# Tuning an antibody against a Rieske domain

A glutamate on one strand of the target sits amid an aromatic side chain, other acids and a histidine-bearing loop, offering a binder both a negative charge and hydrogen-bond acceptors. The target is a Rieske domain-containing protein from Actinomycetes, and the binder is an antibody Fv.

Target sequence: MLKELCPVDAVATGEAARFEFASAAGNAIAIALVHSESGNWYALEDRCSHGRFKLSDGFVDEETIECTRHGAVFDLATGDPRTLPATKPVKTYPTHVRSGSVFVELDAD

Starting design: VH: QVQLVESGGGVVQPGRSLRLSCAASGFTDSDDNMHWVRQTTGKGLEWVAIIVWDGDDKYYADSVKGRLTISRDNSKNTLYLQMNSLRVEDTALYYCARDYYGDERPHRRRFIWGQGTMVTVSS VL: DIQMTQSPSTLSASVGDRVTITCRASQSVDKFVAWYQQKPGKAPNLLIYKASYLQSGVPSRFSGSGSGTEFTLTISSLQPDDFATYYCQQFYGTPTFGQGTRVEIK

Predicted structure:
């Protein structure tokens, strides 16, 4: 399911923003939309450390996002942990830029 | 302000056990990671172990796996290192450290270290 | 484990000198390198995080650069407070430290 998140100028490079949706089944979905320092767009599940902290509050660079409460570093493209203490990947979602807006592909219910 | 004070070091024979403690003052947030790092004059600094805030995720250097165990008791604001089957190579000054982000903008990662407790393993 | 090799092991310098310390990793560690300062009888103190991010309260004469396998710590104008031992540390994998560089007064 393709979902429009925001205009391309809504999230500056090196920043992230949280977006929340209800699925068709009514389940909450929280996305960290990341505009990397290299200018690429990524979308990840917006949670760190068992869901207590938002990954969207993290420190963004070219290829990674760092959880500012837990210190875990995740690869933006894959969600895989890059450094300790993280051992579990975070879920990622494909992104598309179209007509000046950023879109995310959500899972079908 | 956070202060860390290690204790429990001493002189022990090879094969014996020792438990190190790290008492934290000023800890109000159990979300931080805690580390043990050791230092010798010959090998310098060596990272030993990390425990994450909830106590479930623990990681160890290969040189200590199976012999040293990190744990924490958040009700006492205390970090522990249980050291079993001690070897001469474990002789070092053992530091505990707190690993967290400050409240400033942009957030900066911080490491607060204790002063260390000396462990000497010799016959 | 990833090895970190520092050079030089000892460096003699005068107040006001520009000092450069190099650290090389045995494989790429991206930018996941930290630099620490340690004075005798004291715990290490974090100076630089992720190769180039200067920590709060660290004087601006300190700077770091590098990525991949080669990293530098630079002190632009050495001060009396800067005579200490400096360590690099990678945290791309299981953390490992360089062997240290002792900066001495000439």

Every structure and outcome here is a model's computed view of the interface, with nothing measured in a lab. Numbering is sequential along each chain rather than by an antibody scheme. Binder residues carry VH or VL, and all others belong to the target.

At the outset, that glutamate, Glu66, meets VH Tyr101, VH Arg109, VL Tyr49 and VL Lys50. VH also covers Arg69, His70, Leu84 and Pro85, while VL reaches Asp61, Glu62, Arg82 and Thr83. Each trial modifies the current lead and is compared with it.

## 1. VL Y49N + VL Y53V

These swaps are predicted to destabilize the complex. In the current lead, the framework residue VL Tyr49 lies against Glu66 and hydrogen-bonds to it, while VL Tyr53 in CDR-L2 rests on Phe59. The variant cannot be placed reliably, so its contacts are unknown. The shorter side chains may fall short of these partners, though their effects cannot be separated.

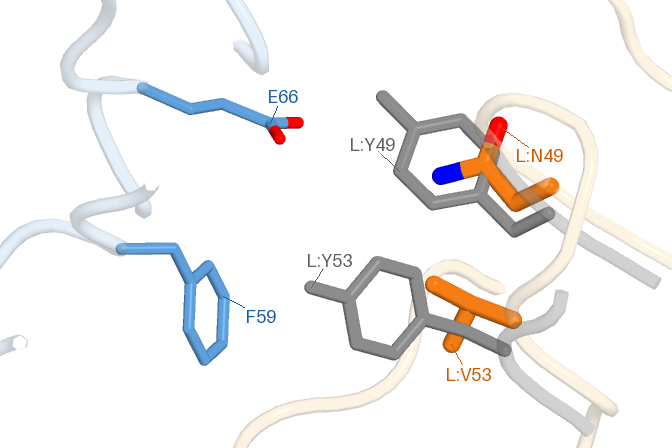
VL Y49N + VL Y53V near Phe59 and Glu66, with old side chains gray, new ones orange and target residues blue. Throughout, dashed lines are the polar contacts of just the one model drawn; a bond that most other predictions lack is treated as absent in the text.

## 2. VH Y59N + VH Y101F

The modelled interface holds roughly steady, and the swaps are not kept. In CDR-H2, VH Tyr59 covers Leu84, Pro85 and Thr87, whereas asparagine retains only Leu84. In CDR-H3, VH Phe101 lacks the tyrosine hydroxyl and leaves Glu66 and Thr68 for His70 and Gly71. The salt bridge from VH Arg109 to Glu66 also disappears. New packing, of VH Asp31 on Arg69 and VH Pro106 on Phe59, may offset these losses.

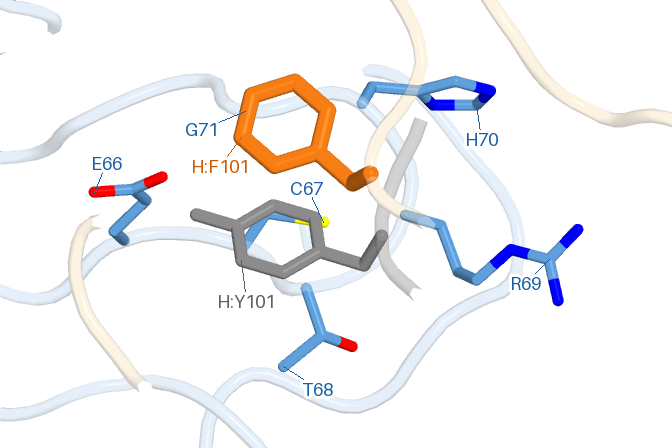
VH Y101F beside the target stretch from Glu66 to Gly71.

## 3. VH Y59N + VH R109N

This variant is less likely to bind, by the model. It removes the ring over Leu84, Pro85 and Thr87 along with the CDR-H3 charge paired with Glu66, and no dependable pose emerges. VH R109N is a tempting suspect, but it is not tested alone, and trial 2 loses the same salt bridge without a net penalty.

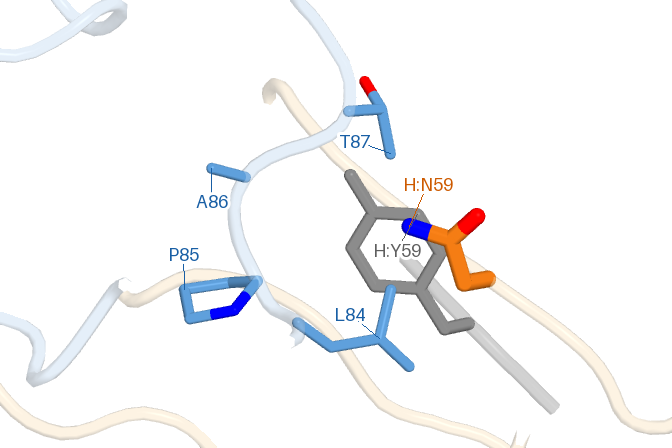
VH Y59N beside Leu84, Pro85, Ala86 and Thr87.

## 4. VL K50E

The swap is predicted to diminish binding. VL Lys50 in CDR-L2 forms salt bridges with Asp61 and Glu66. The variant's placement is uncertain, but the likely explanation is electrostatic: a glutamate between these acids would turn attraction into repulsion.

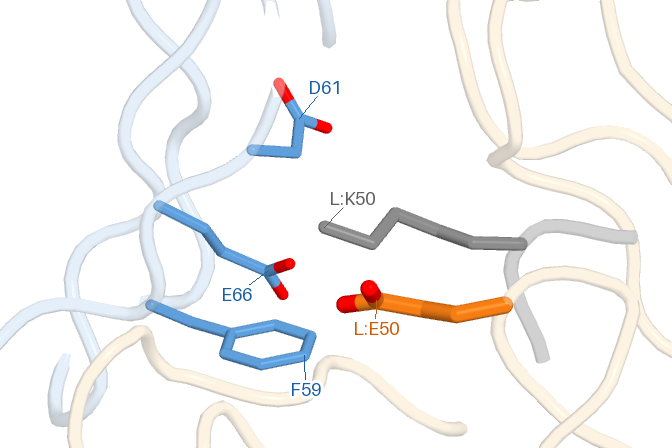
VL K50E near Phe59, Asp61 and Glu66, with the variant overlaid on the earlier pose.

## 5. VL F32I + VL Y92L

The pair underperforms in silico. VL Phe32 in CDR-L1 nestles against Val73, Arg82 and Thr83, while VL Tyr92 in CDR-L3 only grazes Arg82 and Thr83. The model settles on no clear arrangement for the variant. Branched isoleucine may be a poor substitute for a flat, well-packed ring, but either swap could contribute.

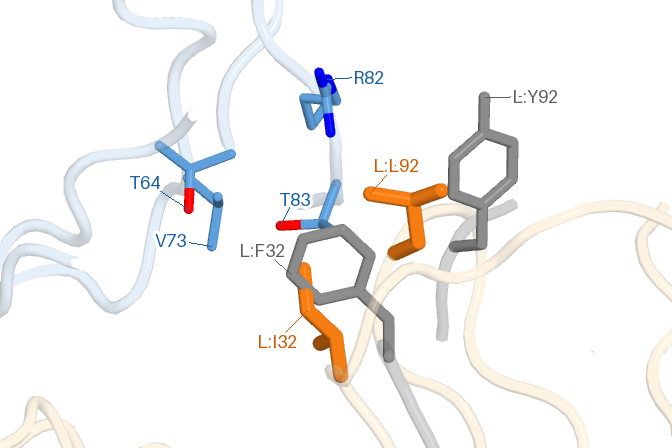
VL F32I + VL Y92L overlaid on the earlier pose, near Thr64, Val73, Arg82 and Thr83.

## 6. VH N33L + VH W53H

Predicted binding is about unchanged, so the current lead stays. VH Asn33 in CDR-H1 hydrogen-bonds to the His70 backbone, and leucine trades that bond for packing against His70 and Pro85. VH Trp53 in CDR-H2 lies on Ser49, Arg52 and His70, whereas the smaller, more polar histidine packs and hydrogen-bonds with Arg69 and His70. The gains and losses may simply cancel.

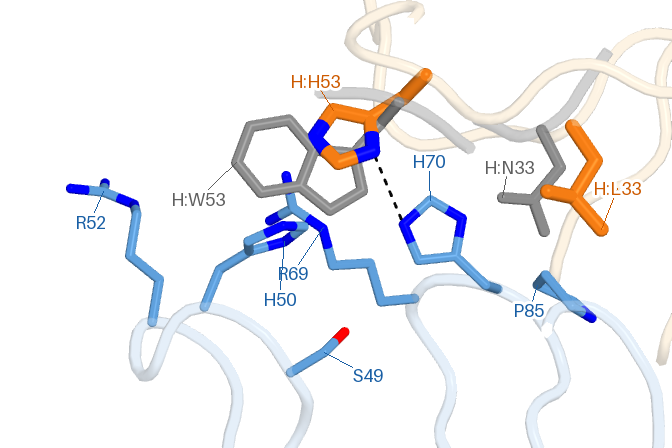
VH N33L + VH W53H among Ser49, His50, Arg52, Arg69, His70 and Pro85.

## 7. VH D29S + VH Y59D

With these swaps, the modelled interface deteriorates. Serine cannot reproduce the salt bridge from VH Asp29 in CDR-H1 to Arg69, and aspartate puts a charge where VH Tyr59 covers Leu84, Pro85 and Thr87. Shielding a charge from water against a largely nonpolar patch is generally costly. Without a trustworthy pose, both explanations remain open.

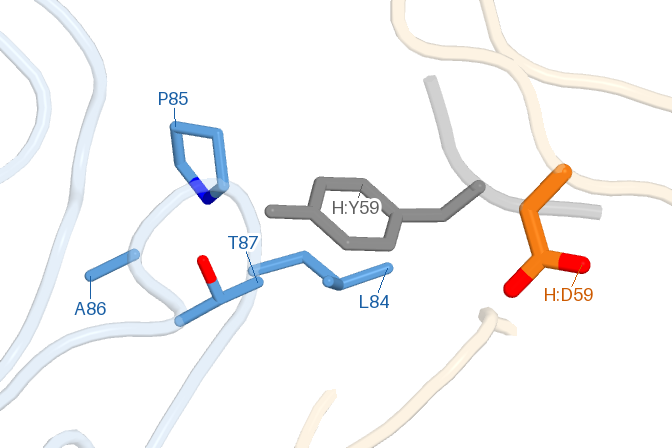
VH Y59D beside the target loop from Leu84 to Thr87.

## 8. VH V52T + VH D99E

This pair performs about the same in silico and is set aside. VH Val52 in CDR-H2 touches His70 and Pro85, while the similarly sized threonine touches His50 and Pro85. In CDR-H3, VH Asp99 has no consistent partner, and the longer glutamate just reaches His70.

Nearby, VH Asp32 gains a salt bridge to Arg69, VH Trp53 a hydrogen bond to His70, and VH Tyr101 one to the Gly71 backbone. VH Tyr101 and VH Arg109 both release Glu66, so the polar contacts seem merely redistributed.

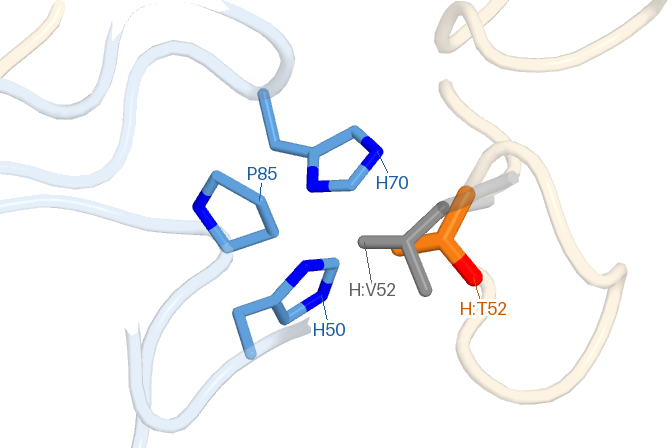
VH V52T with His50, His70 and Pro85.

## 9. VH I50F + VL Y92D

Together, these swaps are predicted to stabilize the complex, and the variant becomes the current lead. VH Ile50 in CDR-H2 hardly reaches Pro85, but phenylalanine lies against both Leu84 and Pro85. VL Asp92 replaces the tyrosine's glancing contact with a salt bridge to Arg82.

VL Gly93 also gains a backbone-to-backbone hydrogen bond with Arg82, and VH Tyr101 packs against His70, although VH Arg109 loses its bridge to Glu66. Each swap turns a marginal contact into a chemically matched one, so both may help.

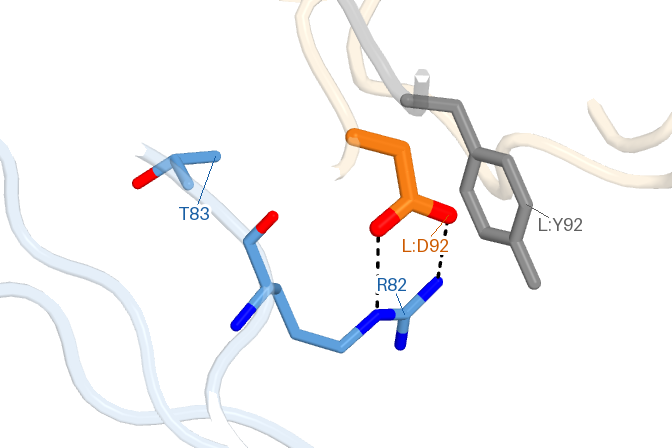
VL Y92D beside Arg82 and Thr83.

## 10. VH E104S + VL F91Y

The variant outperforms the current lead in silico and replaces it. VH Glu104 in CDR-H3 has no stable contact, and serine only brushes Phe59. VL Tyr91 in CDR-L3 rests on Thr83 just as phenylalanine does. Elsewhere, VH Asp103 gains packing on Arg69, while VH Tyr101 lets go of Glu66 and Thr68.

These contacts do not clearly explain the gain. Removing a negative charge near an acidic surface is one possibility.

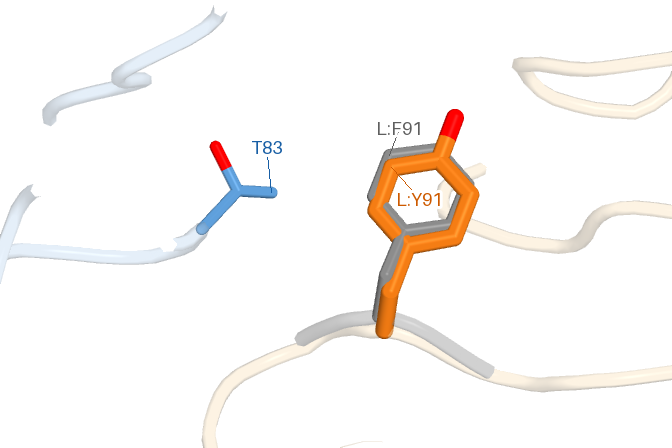
VL F91Y next to Thr83.

## 11. VH R105Y

This swap is predicted to boost binding and is carried forward. VH Arg105 in CDR-H3 lies on Phe59 and hydrogen-bonds to the backbone of Asp57 and Gly58. Tyrosine keeps Phe59 and instead engages Glu66, through packing and a hydrogen bond.

Other contacts shift too: VH Arg108 gains Phe59 packing and a salt bridge to Glu66, VH Asp31 settles against His70, and VH Asp103 leaves Arg69. A ring tipped with a hydroxyl plausibly suits neighboring aromatic and acidic partners, and some benefit may come through VH Arg108.

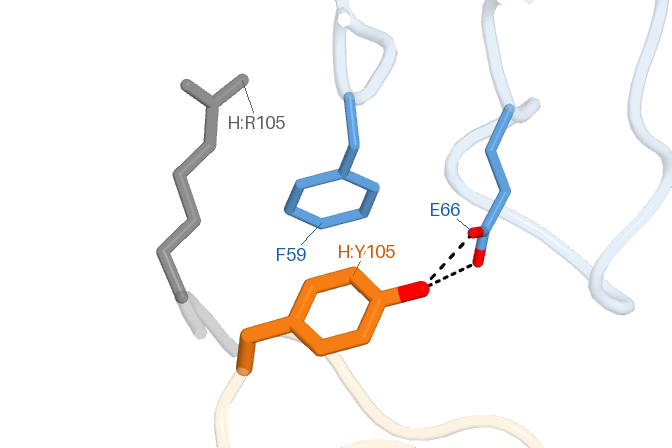
VH R105Y near Phe59 and Glu66, with the old binder overlaid on the new pose.

## 12. VH V52T + VH Y105R

By the model, this combination is less likely to bind. VH Val52 now rests on His50, whereas threonine contacts Pro85. The restored VH Arg105 holds Phe59 and the Asp57 backbone but not Glu66, and VH Arg108 loses Phe59, Glu66 and the Cys67 backbone.

VH His107 picks up Phe59 and Glu66, and VH Asn33 bonds to the His70 backbone, apparently without making up the difference. Given trial 11, losing the tyrosine is the likelier cause.

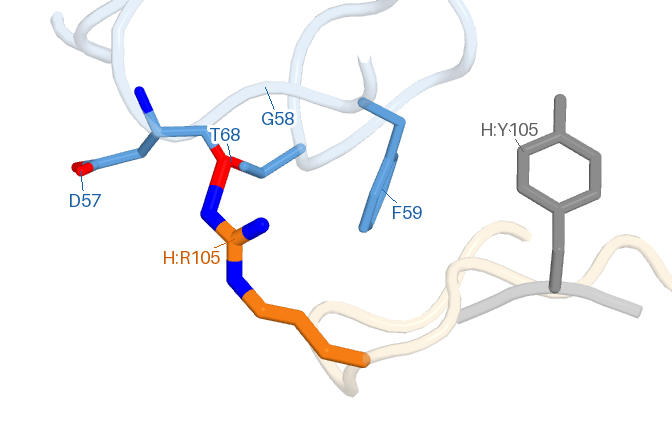
VH Y105R near Asp57, Gly58, Phe59 and Thr68, with the old binder overlaid on the new pose.

## 13. VH V52H

The modelled interface deteriorates sharply. Histidine touches His50 as valine does, but its CDR-H2 neighbors rearrange. VH Asp57 gives up its hydrogen bond to His50 for polar contacts with Thr87 and Lys88, and VH Tyr59 loses its Leu84 packing and Thr87 hydrogen bond. VH Asn33 gains contact with Pro85. The ring is probably too bulky for a position where valine fits.

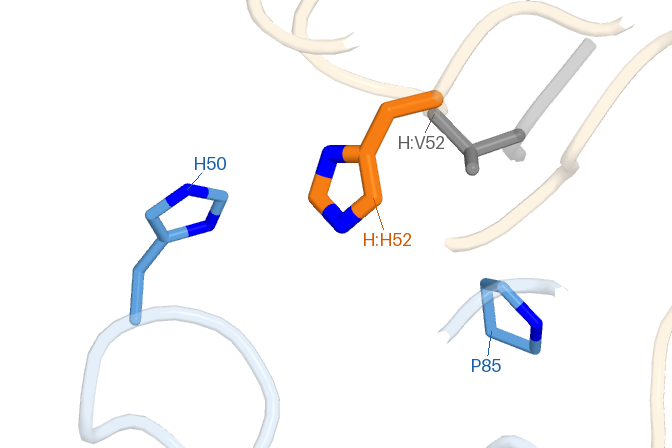
VH V52H with His50 and Pro85.

## 14. VH R108K

This swap is predicted to destabilize the complex severely. VH Arg108 in CDR-H3 packs against Phe59 and Thr68, pairs with Glu66, and hydrogen-bonds to the backbone of Cys67 and Thr68. Lysine keeps the charge yet makes no lasting contact. The position appears to need arginine's flat guanidinium group, which can donate hydrogen bonds in several directions at once.

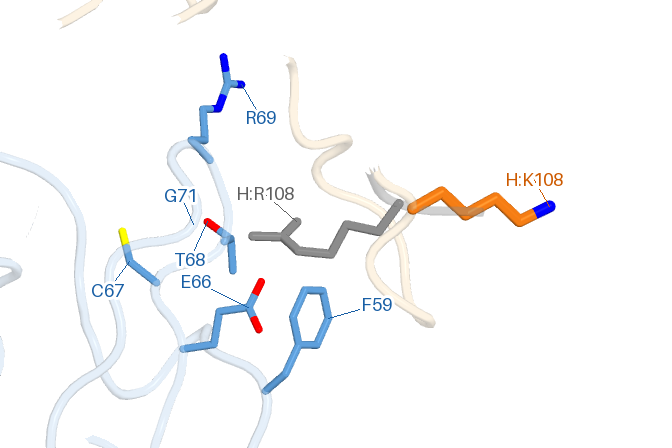
VH R108K with Phe59, Glu66, Cys67, Thr68, Arg69 and Gly71.

## 15. VH F50D + VL F32W

The variant is far less likely to bind, by the model. VH Phe50 covers Leu84 and Pro85, and VL Phe32 fits among Thr64, Val73, Arg82 and Thr83. Aspartate would bring a charge to the first patch, and tryptophan might crowd the second. The swaps come together and yield no reliable structure, so neither can be singled out.

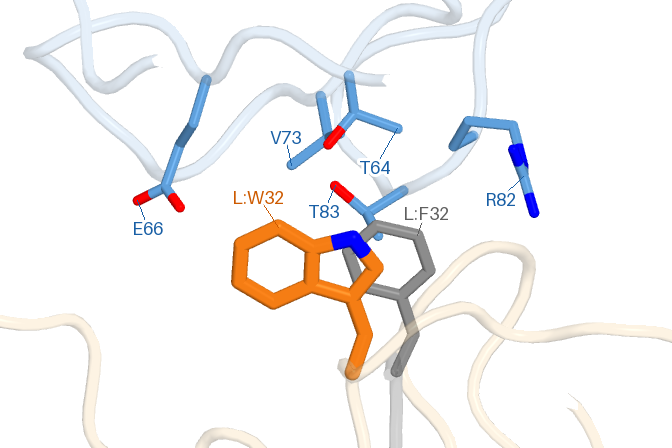
VL F32W overlaid on the earlier pose, among Thr64, Glu66, Val73, Arg82 and Thr83.

## 16. VH D103T

The swap underperforms in silico. At this CDR-H3 position, aspartate and threonine alike merely skim Phe59. The losses lie elsewhere: the hydrogen bond from VH Tyr59 to Thr87, and the packing of VH Tyr105 on Glu66 and VH Arg108 on Thr68. Direct contacts do not explain the result, though the aspartate may help shape the loop.

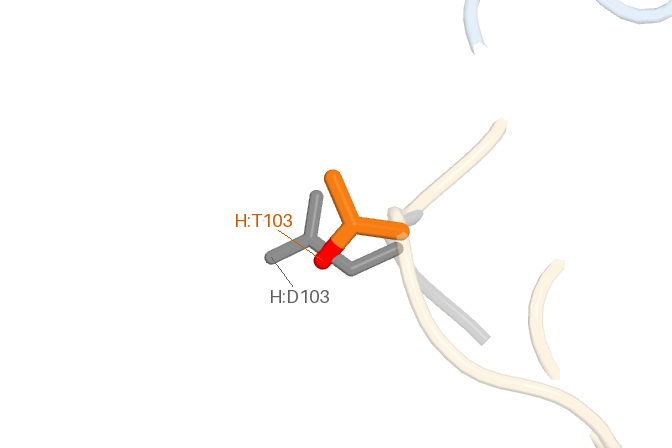
VH D103T, with no target residue near enough to be drawn.

## 17. VH N33L

The swap is predicted to diminish binding greatly. VH Asn33 now sits at the fringe of His70 and Pro85, and leucine packs against both. However, VH Tyr105 loses its hydrogen bond to Glu66, and VH Arg108 loses its Cys67 backbone bond and Thr68 packing.

The same swap is tolerated in trial 6, alongside VH W53H and before these CDR-H3 contacts form. Its cost therefore seems to depend on context, with added packing in one loop disturbing another.

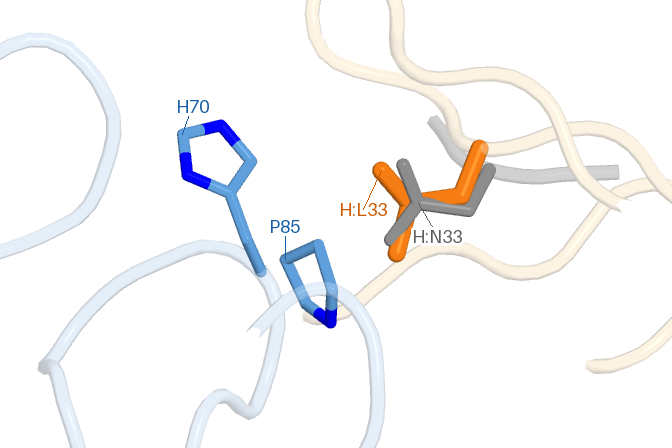
VH N33L beside His70 and Pro85.

## 18. VH Y101F + VL D92Y

This pair underperforms by a wide margin in silico. VH Tyr101 lies on His70 and Gly71, and VL Asp92 pairs with Arg82; the variant's own contacts cannot be established. Losing that salt bridge is a plausible cause, consistent with trials 2 and 9, but neither swap is tested alone and the hydroxyl of VH Tyr101 may matter here.

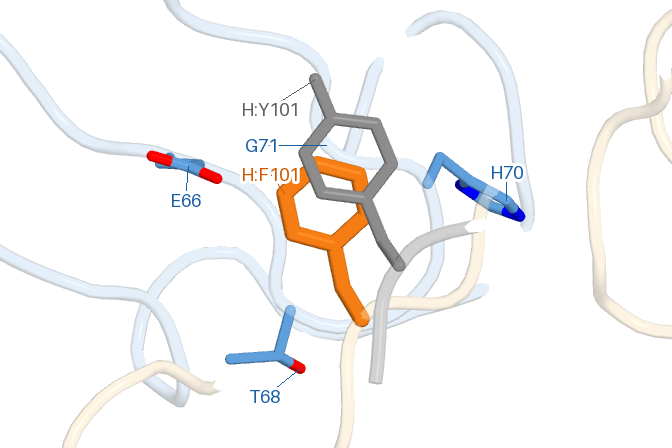
VH Y101F with Glu66, Thr68, His70 and Gly71.

## The resulting design

The best design comes from trial 11 and carries VH I50F + VH E104S + VH R105Y + VL F91Y + VL Y92D. It far outperforms the starting design in silico, and its interface is predicted with confidence.

Final design: VH: QVQLVESGGGVVQPGRSLRLSCAASGFTDSDDNMHWVRQTTGKGLEWVAFIVWDGDDKYYADSVKGRLTISRDNSKNTLYLQMNSLRVEDTALYYCARDYYGDSYPHRRRFIWGQGTMVTVSS VL: DIQMTQSPSTLSASVGDRVTITCRASQSVDKFVAWYQQKPGKAPNLLIYKASYLQSGVPSRFSGSGSGTEFTLTISSLQPDDFATYYCQQYDGTPTFGQGTRVEIK

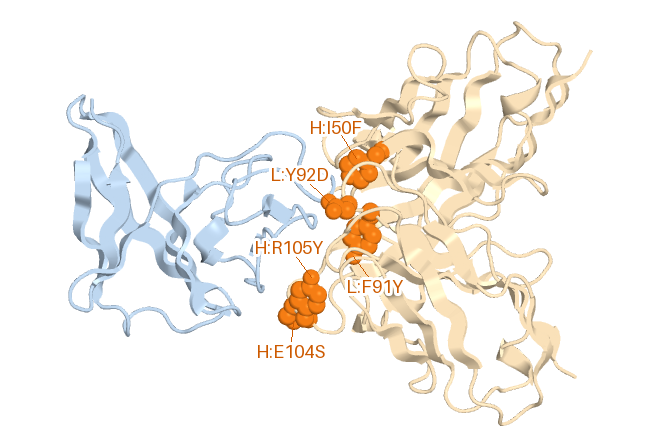
The whole final complex, with the target pale blue, the binder pale orange and side chains that differ from the start as orange spheres.

## What this target wants from a binder

Around Phe59 and Glu66, the predictions favor side chains that both pack and donate hydrogen bonds. VH Tyr105 and VH Arg108 are each supported by a single swap, and the arginine also grips the backbone of Cys67 and Thr68. Opposite charges are favored as well: VL Lys50 faces Asp61 and Glu66, and, on less direct evidence, VL Asp92 suits Arg82. VL Lys31 near Asp61 and Glu62 and VH Asp31 near Arg69 follow that pattern, though neither is varied.

For the less polar patches, the model prefers aromatic rings, with VH Phe50 and VH Tyr59 over the Leu84 loop and VL Phe32 against Val73 and Thr83. That evidence comes from paired swaps. Near His50, His70 and Pro85, it favors the compact VH Val52 and VH Asn33.

The predictions argue against acids at VL position 50 and probably at VH positions 50 and 59, against a bulky ring at VH position 52, and against lysine in place of VH Arg108. They also favor keeping VH Asn33 and VH Asp103 in this design: both scarcely touch the target, yet the swaps tried there loosen the modelled hold of CDR-H3.